CoA pyrophosphatase from Gammaproteobacteria, the target: MSIVRRISSLLSRDRIHQPNSTYTQAAVLIGIVRAPYGEQVIFNRRASSMNNHASEICLPGGVLECVDQNSHTNAALREAKEEIGLPKENVQVIGVLESCITSQYIEVTPIVAIVRRPAEWILQTHEVEEVVELPLSSFLEVRNYRHISKSYYGREINTVSITCNSCEIWGLTAKIMRQLQQLID
Starting binder, a nanobody numbered sequentially along the chain: QVKLEESGGGLVQAGGSLRLSCAASERGFADFVSAWFRQAPGAEREFVAVINHDGSSTYYADSVKGRFTISRDNAKVTVYLQMNNLKREDTAVYFCAVSIWENLNPRPSQYDYWGQGTQVTVSS

In silico complex, binder last:
């Protein structure tokens, strides 16, 4: 069974739990590009000019807006279109992962989808420096994850980290990818 | 380099049979939806048949139903088109194609990898 079909068979099409109305709602896209030689996951490198998390690797996504009609899927797709020019017709949603709560009380719902890469990415350069594609298989291997301490803005934080192709992914993004790994483990 | 290579075309008399093969260069192609299209001179590319990853579902153009059978052997990473009771209007270049989507779609725009084609000529 292919890894994508295995993931699809284990995912809920709807959110696993009701969103908590006291938290700000957000959604991110785990976009999987399929190819005969393997699957890639689409990430953003945040623009170096951003106030927070500059140059870090993250998933496309953002806070729900009124236009999303309380749909986390709509939010993830709208944000991917805005940030990297990914058209909705290039996306086939296969399921939803359990949400994560950030220290800022943001509830983030990951949307998992198959993606057809467009001819070119069209970046919102104020927010996104580049699209980074990394092998899905690396994120599904538990031995690639580490618990580490990071010094971030003068504070020590304990977080999850994974390094893939010399790209370090940590914090919320790594936690979300770890949840996907745990689902299929 | 990722490749799809068709074979088995040729000249055949009306009423005859041919079997086309589409061999893939990467084992990962065994995981995808595969299809056959054809193009006659001066015509647009036309859907013929499509098969899902494990062969459990197929779909055919009306013009070939009952005469053509699509199948696959995933151990050989090969998709086949058995063409029986061939007619002059079946004369075309036949292309195999692969899609990253899971659904069986007859539109050429939904296919991501294409072979170079093999000629089938049906003489009267």
């Amino acid at each position: 069974m292919s890894i994508v079909r295995r993931i699809s068979s284990l995912l809920s099409r709807d959110r696993i739990h009701q969103p908590n109305s006291t938290y700000t709602q957000a959604a991110v896209l785990i976009g999987i590009v399929r190819a005969p030689y393997g699957e890639q996951v689409i990430f953003n490198r945040r623009a170096s000019s951003m106030n927070n998390h500059a140059s870090e690797i993250c998933l496309p996504g953002g806070v729900l807006e009124c236009v999303d009609q309380n749909s986390h899927t709509n939010a993830a797709l709208r944000e991917a279109k805005e940030e990297i020019g990914l058209p909705k017709e290039n996306v086939q949603v296969i399921g939803v992962l359990e949400s994560c709560i950030t220290s800022q009380y943001i509830e983030v719902t990951p949307i998992v989808a198959i993606v057809r890469r467009p001819a070119e990415w069209i970046l919102q350069t104020h927010e996104v420096e580049e699209v980074v594609e990394l092998p899905l298989s690396s994120f599904l291997e538990v031995r690639n994850y580490r618990h580490i301490s990071k010094s971030y803005y003068g504070r020590e934080i304990n977080t999850v980290s994974i390094t893939c192709n010399s790209c370090e992914i940590w914090g919320l993004t790594a936690k979300i990818m770890r949840q996907l790994q745990q689902l299929i483990d | 380099q990722v490749k799809l290579e068709e074979s088995g075309g040729g000249l055949v008399q009306a009423g005859g049979s041919l079997r086309l093969s589409c061999a893939a260069s990467e084992r990962g192609f065994a995981d995808f939806v595969s299809a056959w299209f054809r193009q006659a001179p001066g015509a647009e590319r036309e859907f013929v048949a499509v098969i899902n990853h494990d062969g459990s579902s197929t779909y055919y153009a009306d013009s070939v139903k009952g005469r053509f059978t699509i199948s696959r052997d995933n151990a050989k990473v090969t998709v086949y088109l058995q063409m029986n009771n061939l007619k002059r209007e079946d004369t075309a270049v036949y292309f195999c194609a692969v899609s990253i989507w899971e659904n069986l779609n007859p539109r050429p725009s939904q296919y991501d990898y294409w072979g170079q084609g093999t000629q089938v000529t049906v003489s009267s």
All structures and all changes in binding described here come from computation; none has been measured.

Would W101V make the binder better?

Result: Probably not; it is predicted to be far worse, and the starting design stays the incumbent. Position 101 lies in CDR3, where the binder's Trp101 packs against the target's Asn90, Val91, Gln92, Ile114 and Arg116. With Val101, the model no longer settles on a trustworthy placement, so there are no new contacts to compare. A likely reason is size: valine is much smaller than tryptophan and has no aromatic ring with which to cover those five residues.

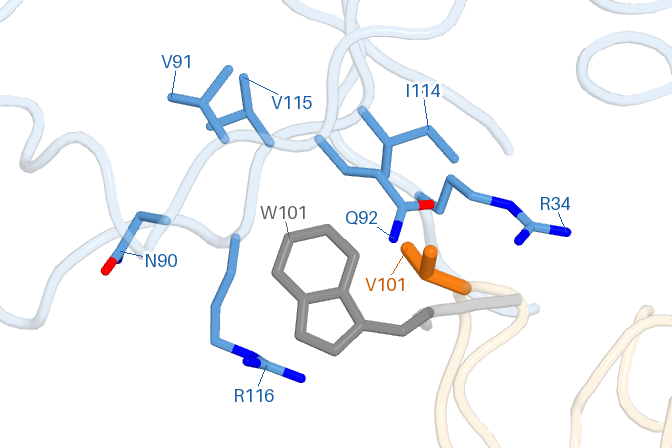
W101V, with the old side chain in gray, the new one in orange and target residues including Asn90, Val91, Gln92, Ile114 and Arg116 in blue; the mutant is laid onto the earlier design's pose. Dashes in these pictures mark polar contacts in a single prediction; the text goes by what most predictions agree on, which may be fewer bonds.

Which direction does binding move with W101F?

Result: Upward, by prediction, so Phe101 is carried forward. The mutation is at the same CDR3 position, and Phe101 touches all five target residues that Trp101 did: Asn90, Val91, Gln92, Ile114 and Arg116. Nearby CDR3 residues gain contacts as well. The binder's Ser99 hydrogen-bonds to Arg116, Ile100 packs on Ile114, and the backbone of Glu102 hydrogen-bonds to Gln92. Phenylalanine probably suits this patch because it stays aromatic and greasy while taking up less room than tryptophan.

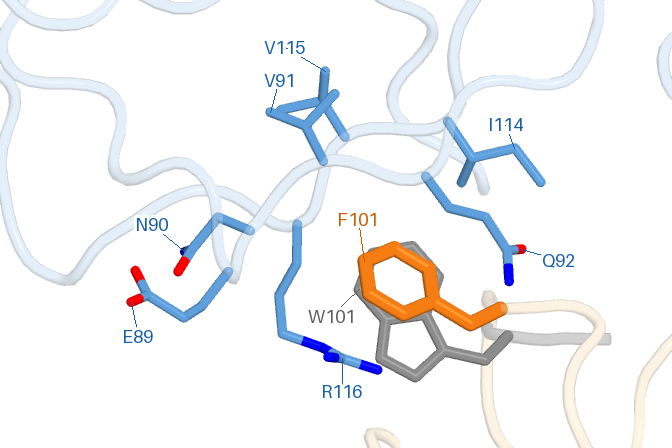
W101F beside the target's Asn90, Val91, Gln92, Ile114 and Arg116.

Assess whether the F32Y + H53W mutant is likely to gain or lose affinity for the target.

Result: Likely to gain affinity, according to the model, and both mutations join the incumbent. Position 32 is in CDR1, where Phe32 covers the target's Arg34, Ala35 and Pro36; Tyr32 keeps Arg34 and Pro36 but drops Ala35. Position 53 is in CDR2, where His53 and its replacement Trp53 both pack on Arg5. Around them, the binder's Asp31 gives up its salt bridge and backbone hydrogen bond to Arg5, but now packs on that residue and bonds through its side chain to the backbone of Ser2. Glu102 gains a hydrogen bond to Ser8, while Glu26 leaves Pro36. Tryptophan's broad aromatic surface may suit the arginine, but the two mutations arrive together and the gain can't be divided between them.

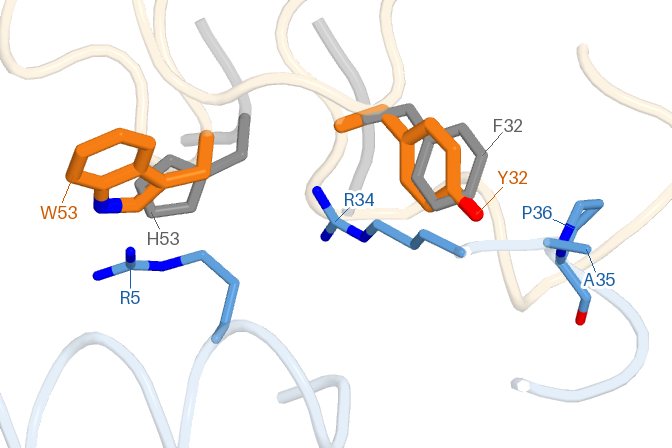
F32Y + H53W, with the target's Arg5, Arg34, Ala35 and Pro36.

Could you possibly give me your verdict on Y32F + S99M: a help, a hindrance, or neither for binding the target?

Result: A hindrance, and a large one, as predicted; the incumbent stands. Phe32 recovers the contact with the target's Ala35 while keeping Arg34 and Pro36. In CDR3, Ser99 makes only slight contact with Arg116, and Met99 does no more. The binder as a whole settles differently, though, and two contacts disappear: Asp31's salt bridge with Arg34 and Glu102's packing on Arg5. Methionine's extra bulk may be what disturbs the fit, but with two mutations made at once that remains a guess.

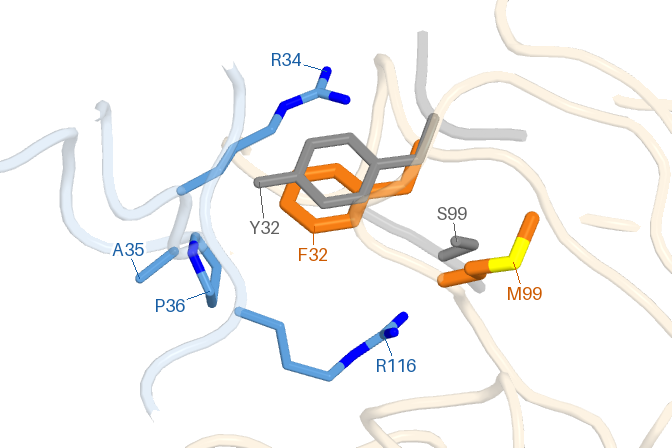
Y32F + S99M near the target's Arg34, Ala35, Pro36 and Arg116.

Does the Y111E mutant retain less affinity for the target than the incumbent?

Result: Yes, it is predicted to retain far less, so Tyr111 stays. This CDR3 residue makes only slight contact with the target's Arg116. Once it is glutamate, the model finds no placement it can trust. The contacts don't explain so large a loss; on charge alone, an acid near an arginine might even have looked promising.

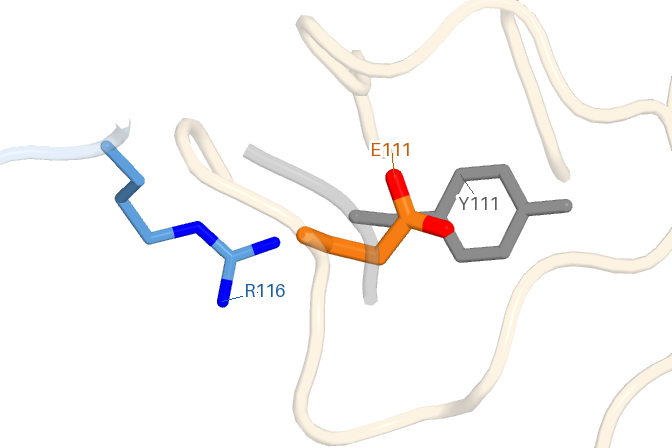
Y111E beside the target's Arg116.

Would Y32F + N103D make the binder better?

Result: Probably not; it is predicted to be worse, and the incumbent is kept. In CDR1, Phe32 again adds Ala35 to the target residues Tyr32 was touching, Arg34 and Pro36. In CDR3, Asp103 keeps the hydrogen bond that Asn103 made to Gln92. Elsewhere, the binder's Glu26 returns to Pro36, and Asp31 gains a salt bridge with Arg5 and a backbone hydrogen bond to Arg34, while losing its side-chain bond to the backbone of Ser2. On paper that is more gained than lost, so the contacts don't account for the decline, and neither mutation can be singled out.

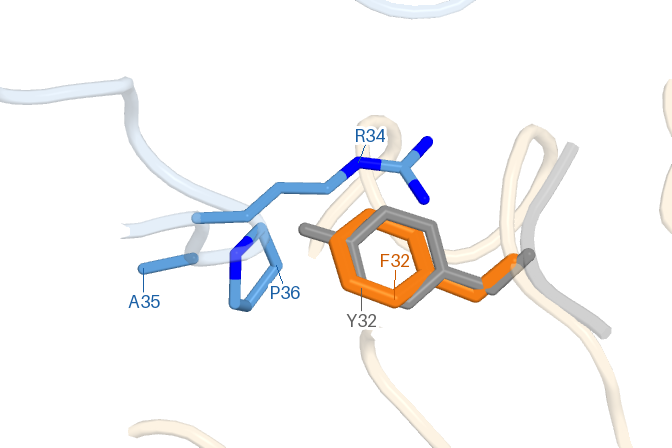
The Y32F part of the mutant, with the target's Arg34, Ala35 and Pro36.

Which direction does binding move with I100T + P108V?

Result: Downward, and steeply, in the prediction; neither mutation is adopted. Both positions are in CDR3. Ile100 packs on the target's Arg34, Ile114 and Arg116, and its backbone hydrogen-bonds to Arg34. Thr100 keeps the backbone bond and the packing on Arg34 but loses touch with the other two. Position 108 has no steady contact with the target before or after. Asp31 trades its salt bridge with Arg34 for a backbone bond to the same residue and also reaches Met1, while Ser99 bonds to Arg116. Threonine is smaller and more polar than isoleucine, which probably leaves Ile114 poorly covered, though P108V could contribute too.

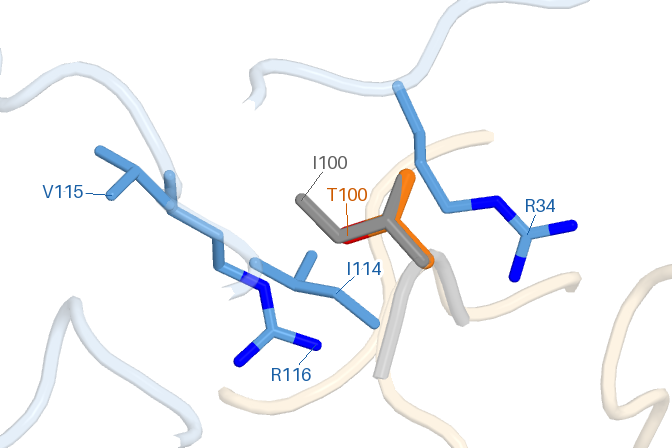
The I100T part of the mutant, with the target's Arg34, Ile114, Val115 and Arg116.

Assess whether the F29I + P108V mutant is likely to gain or lose affinity for the target.

Result: Likely to gain affinity, by the model's estimate, so Ile29 and Val108 both enter the incumbent. In CDR1, Phe29 packs on the target's Pro36, and Ile29 does the same with a smaller side chain that is still greasy. Val108, like Pro108, has no steady contact with the target. The one new contact is between the binder's Asp31 and Met1. That is little to explain an improvement, and which of the two mutations matters is left open.

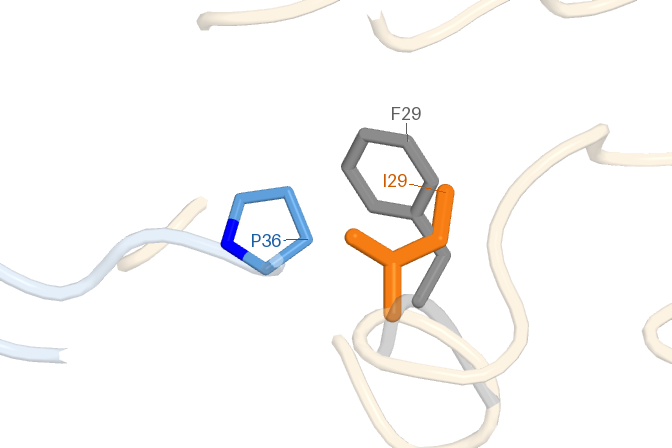
The F29I part of the mutant, against the target's Pro36.

Could you possibly give me your verdict on D112E: a help, a hindrance, or neither for binding the target?

Result: A hindrance, by prediction, and Asp112 stays. This CDR3 residue forms a salt bridge with the target's Arg116. Glu112 keeps the salt bridge and packs on the arginine as well, so a list of contacts would suggest no loss at all. Since the charge is unchanged, the longer side chain is the likelier problem, perhaps because it fits less well in this spot.

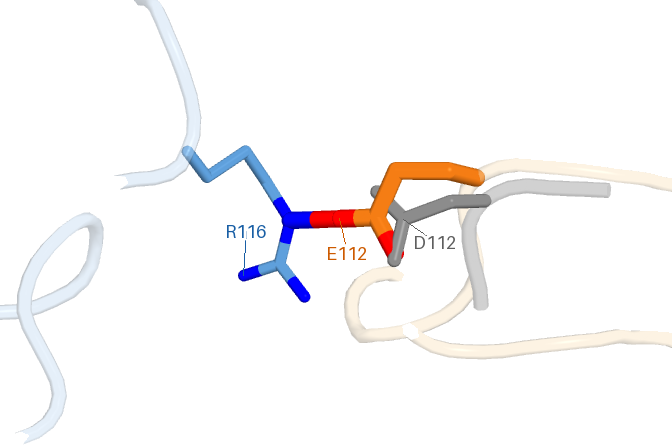
D112E beside the target's Arg116.

Does the W53D mutant retain less affinity for the target than the incumbent?

Result: Yes, far less, the prediction says, and Trp53 is kept. In CDR2, Trp53 packs on the target's Arg5. Asp53 still touches that arginine and adds a salt bridge to it, but the neighboring Asp31 loses its packing on both Met1 and Arg5. It seems that a new charge pair doesn't repay the loss of a large aromatic surface here.

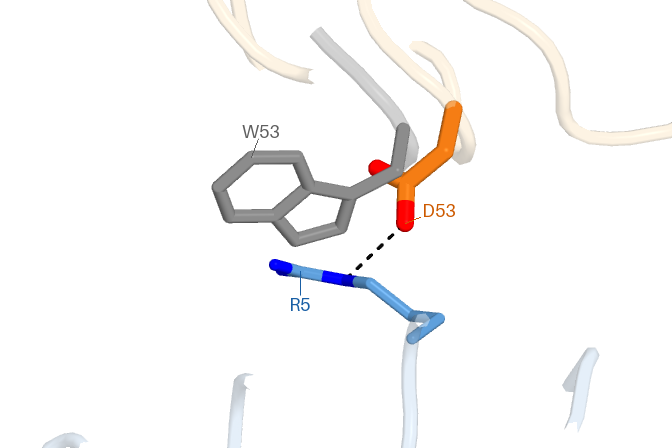
W53D beside the target's Arg5.

Would Y32F + D112W make the binder better?

Result: Probably not; the mutant is predicted to be far worse, and the incumbent holds. Tyr32 now packs on the target's Arg34 alone, and Phe32 widens that to Ala35 and Pro36. Trp112 packs on Arg116 but can't form the salt bridge that Asp112 made. Phe101 also comes away from Arg116, and Asp31 from Met1 and Arg5, although Asp31 gains a backbone bond to Arg5 and Glu102 a salt bridge with Arg34. Losing the negative charge opposite Arg116 is a plausible cause, with the caveat that two positions changed.

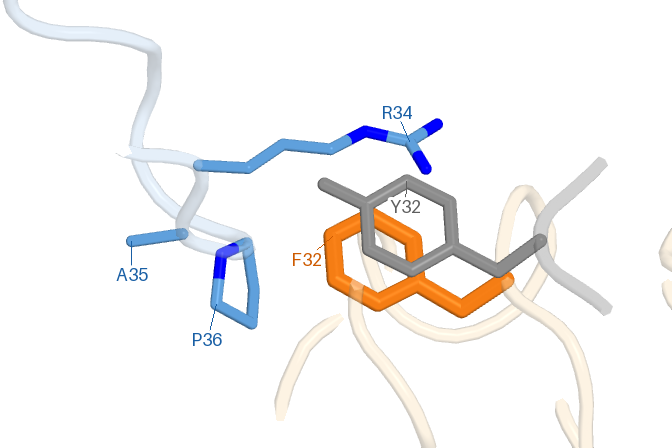
The Y32F part of the mutant, with the target's Arg34, Ala35 and Pro36.

Which direction does binding move with Y32F + E102L?

Result: Nowhere much; it is predicted to stay about flat, and the incumbent is retained. Phe32 again reaches the target's Ala35 and Pro36 as well as Arg34. In CDR3, Glu102 has a salt bridge with Arg5, packing on Arg5 and Ile114, a hydrogen bond to Ser8 and a backbone bond to Gln92. Leu102 keeps only the backbone bond and the packing on Ile114. Meanwhile, Asp31 leaves Met1 but forms a salt bridge with Arg5 and a backbone bond to Arg34. Asp31 may be making up for the charge lost at 102, which would fit the flat result.

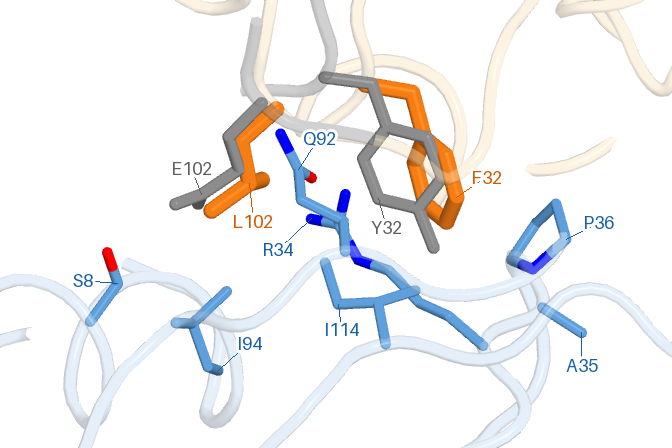
Y32F + E102L, with target residues including Ser8, Arg34, Pro36, Gln92 and Ile114.

Assess whether the I100Q + D112N mutant is likely to gain or lose affinity for the target.

Result: Likely to lose a great deal of affinity, in the model's view; the incumbent is unchanged. Gln100 keeps the backbone bond to the target's Arg34 and adds a side-chain bond to that residue's backbone, but no longer packs on Ile114 or Arg116. Asn112 touches Arg116 without a salt bridge. Asp31 shifts toward Arg5 and Arg34, giving up Met1 and Ser2. A greasy contact and a charge pair are lost together, and either could lie behind the drop.

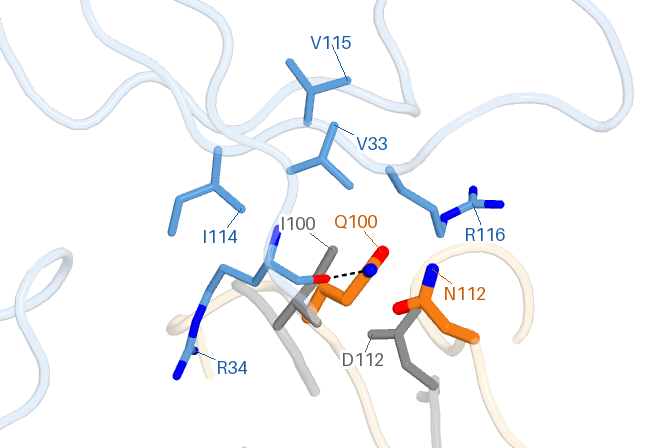
I100Q + D112N, with target residues including Arg34, Ile114 and Arg116.

Could you possibly give me your verdict on N103H: a help, a hindrance, or neither for binding the target?

Result: Neither, really; predicted affinity is about the same, and Asn103 remains. This CDR3 residue hydrogen-bonds to the target's Gln92. His103 packs on Gln92 instead, and Glu102 gains a salt bridge with Arg34. One kind of contact seems to stand in for the other.

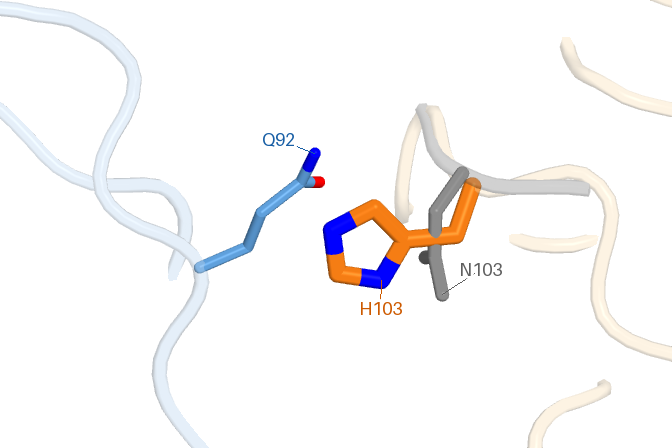
N103H beside the target's Gln92.

Does the S99D + Q110E mutant retain less affinity for the target than the incumbent?

Result: Yes, it is predicted to retain far less, and neither mutation is kept. Both CDR3 positions face the target's Arg116: Ser99 only slightly, Gln110 through hydrogen bonds from both its backbone and its side chain. With two acids in place, the model offers no dependable pose. The contacts don't say why, nor which mutation does the harm.

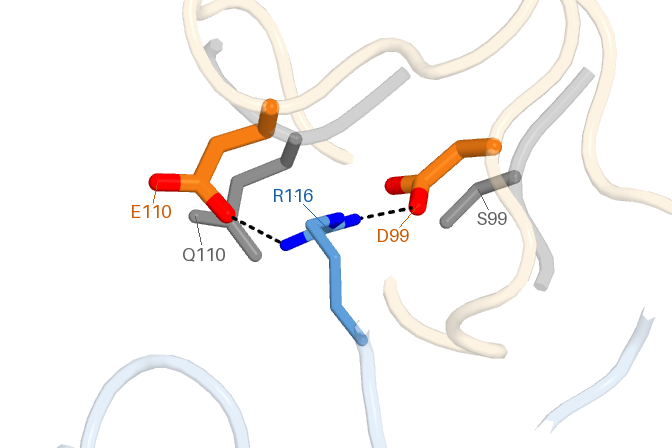
S99D + Q110E beside the target's Arg116.

The best design overall is the incumbent set by F29I + P108V. It carries F29I, F32Y, H53W, W101F and P108V, and is predicted to bind far better than the starting nanobody.

Best design: QVKLEESGGGLVQAGGSLRLSCAASERGIADYVSAWFRQAPGAEREFVAVINWDGSSTYYADSVKGRFTISRDNAKVTVYLQMNNLKREDTAVYFCAVSIFENLNPRVSQYDYWGQGTQVTVSS

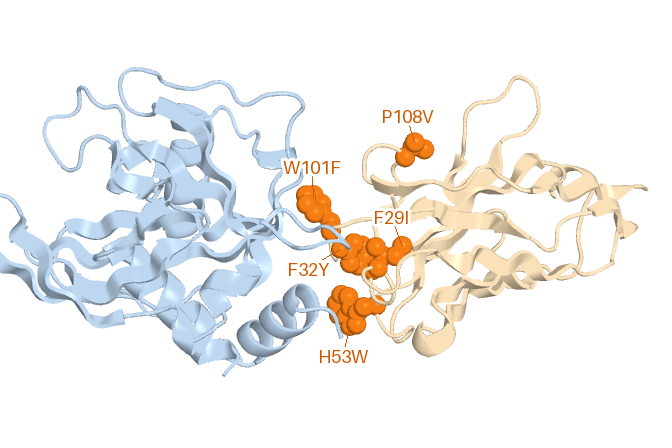
The whole final complex, with the target in pale blue, the binder in pale orange and the side chains that differ from the start as orange spheres.

What do the predictions favor against this target? At the center, position 101 wants an aromatic side chain: phenylalanine is preferred to tryptophan, and valine fails badly. Next to it, position 100 appears to want a greasy residue such as isoleucine that reaches Ile114 and Arg116. Both polar replacements did far worse, though each came with a second mutation.

The target also presents three arginines. Arg116 is best met by aspartate at 112: glutamate alone was worse, and asparagine and tryptophan, each in a pair, were far worse. Arg5 favors tryptophan at 53, where aspartate was a large step back despite its salt bridge. Arg34 is met by Tyr32, by Asp31, which was never mutated, and by the backbone of Ile100. Whether tyrosine truly beats phenylalanine at 32 is unsettled, because the two were never compared alone.

At the edge, a greasy residue at 29 covers Pro36, and isoleucine is acceptable there. Position 103 tolerates histidine, and position 102 may tolerate leucine. The clearest warning is against adding acids around Arg116 simply because it is positive: glutamate at 111 was heavily penalized, as was the pair of acids at 99 and 110. A new salt bridge, or a longer list of contacts, is not by itself a sign of a better binder.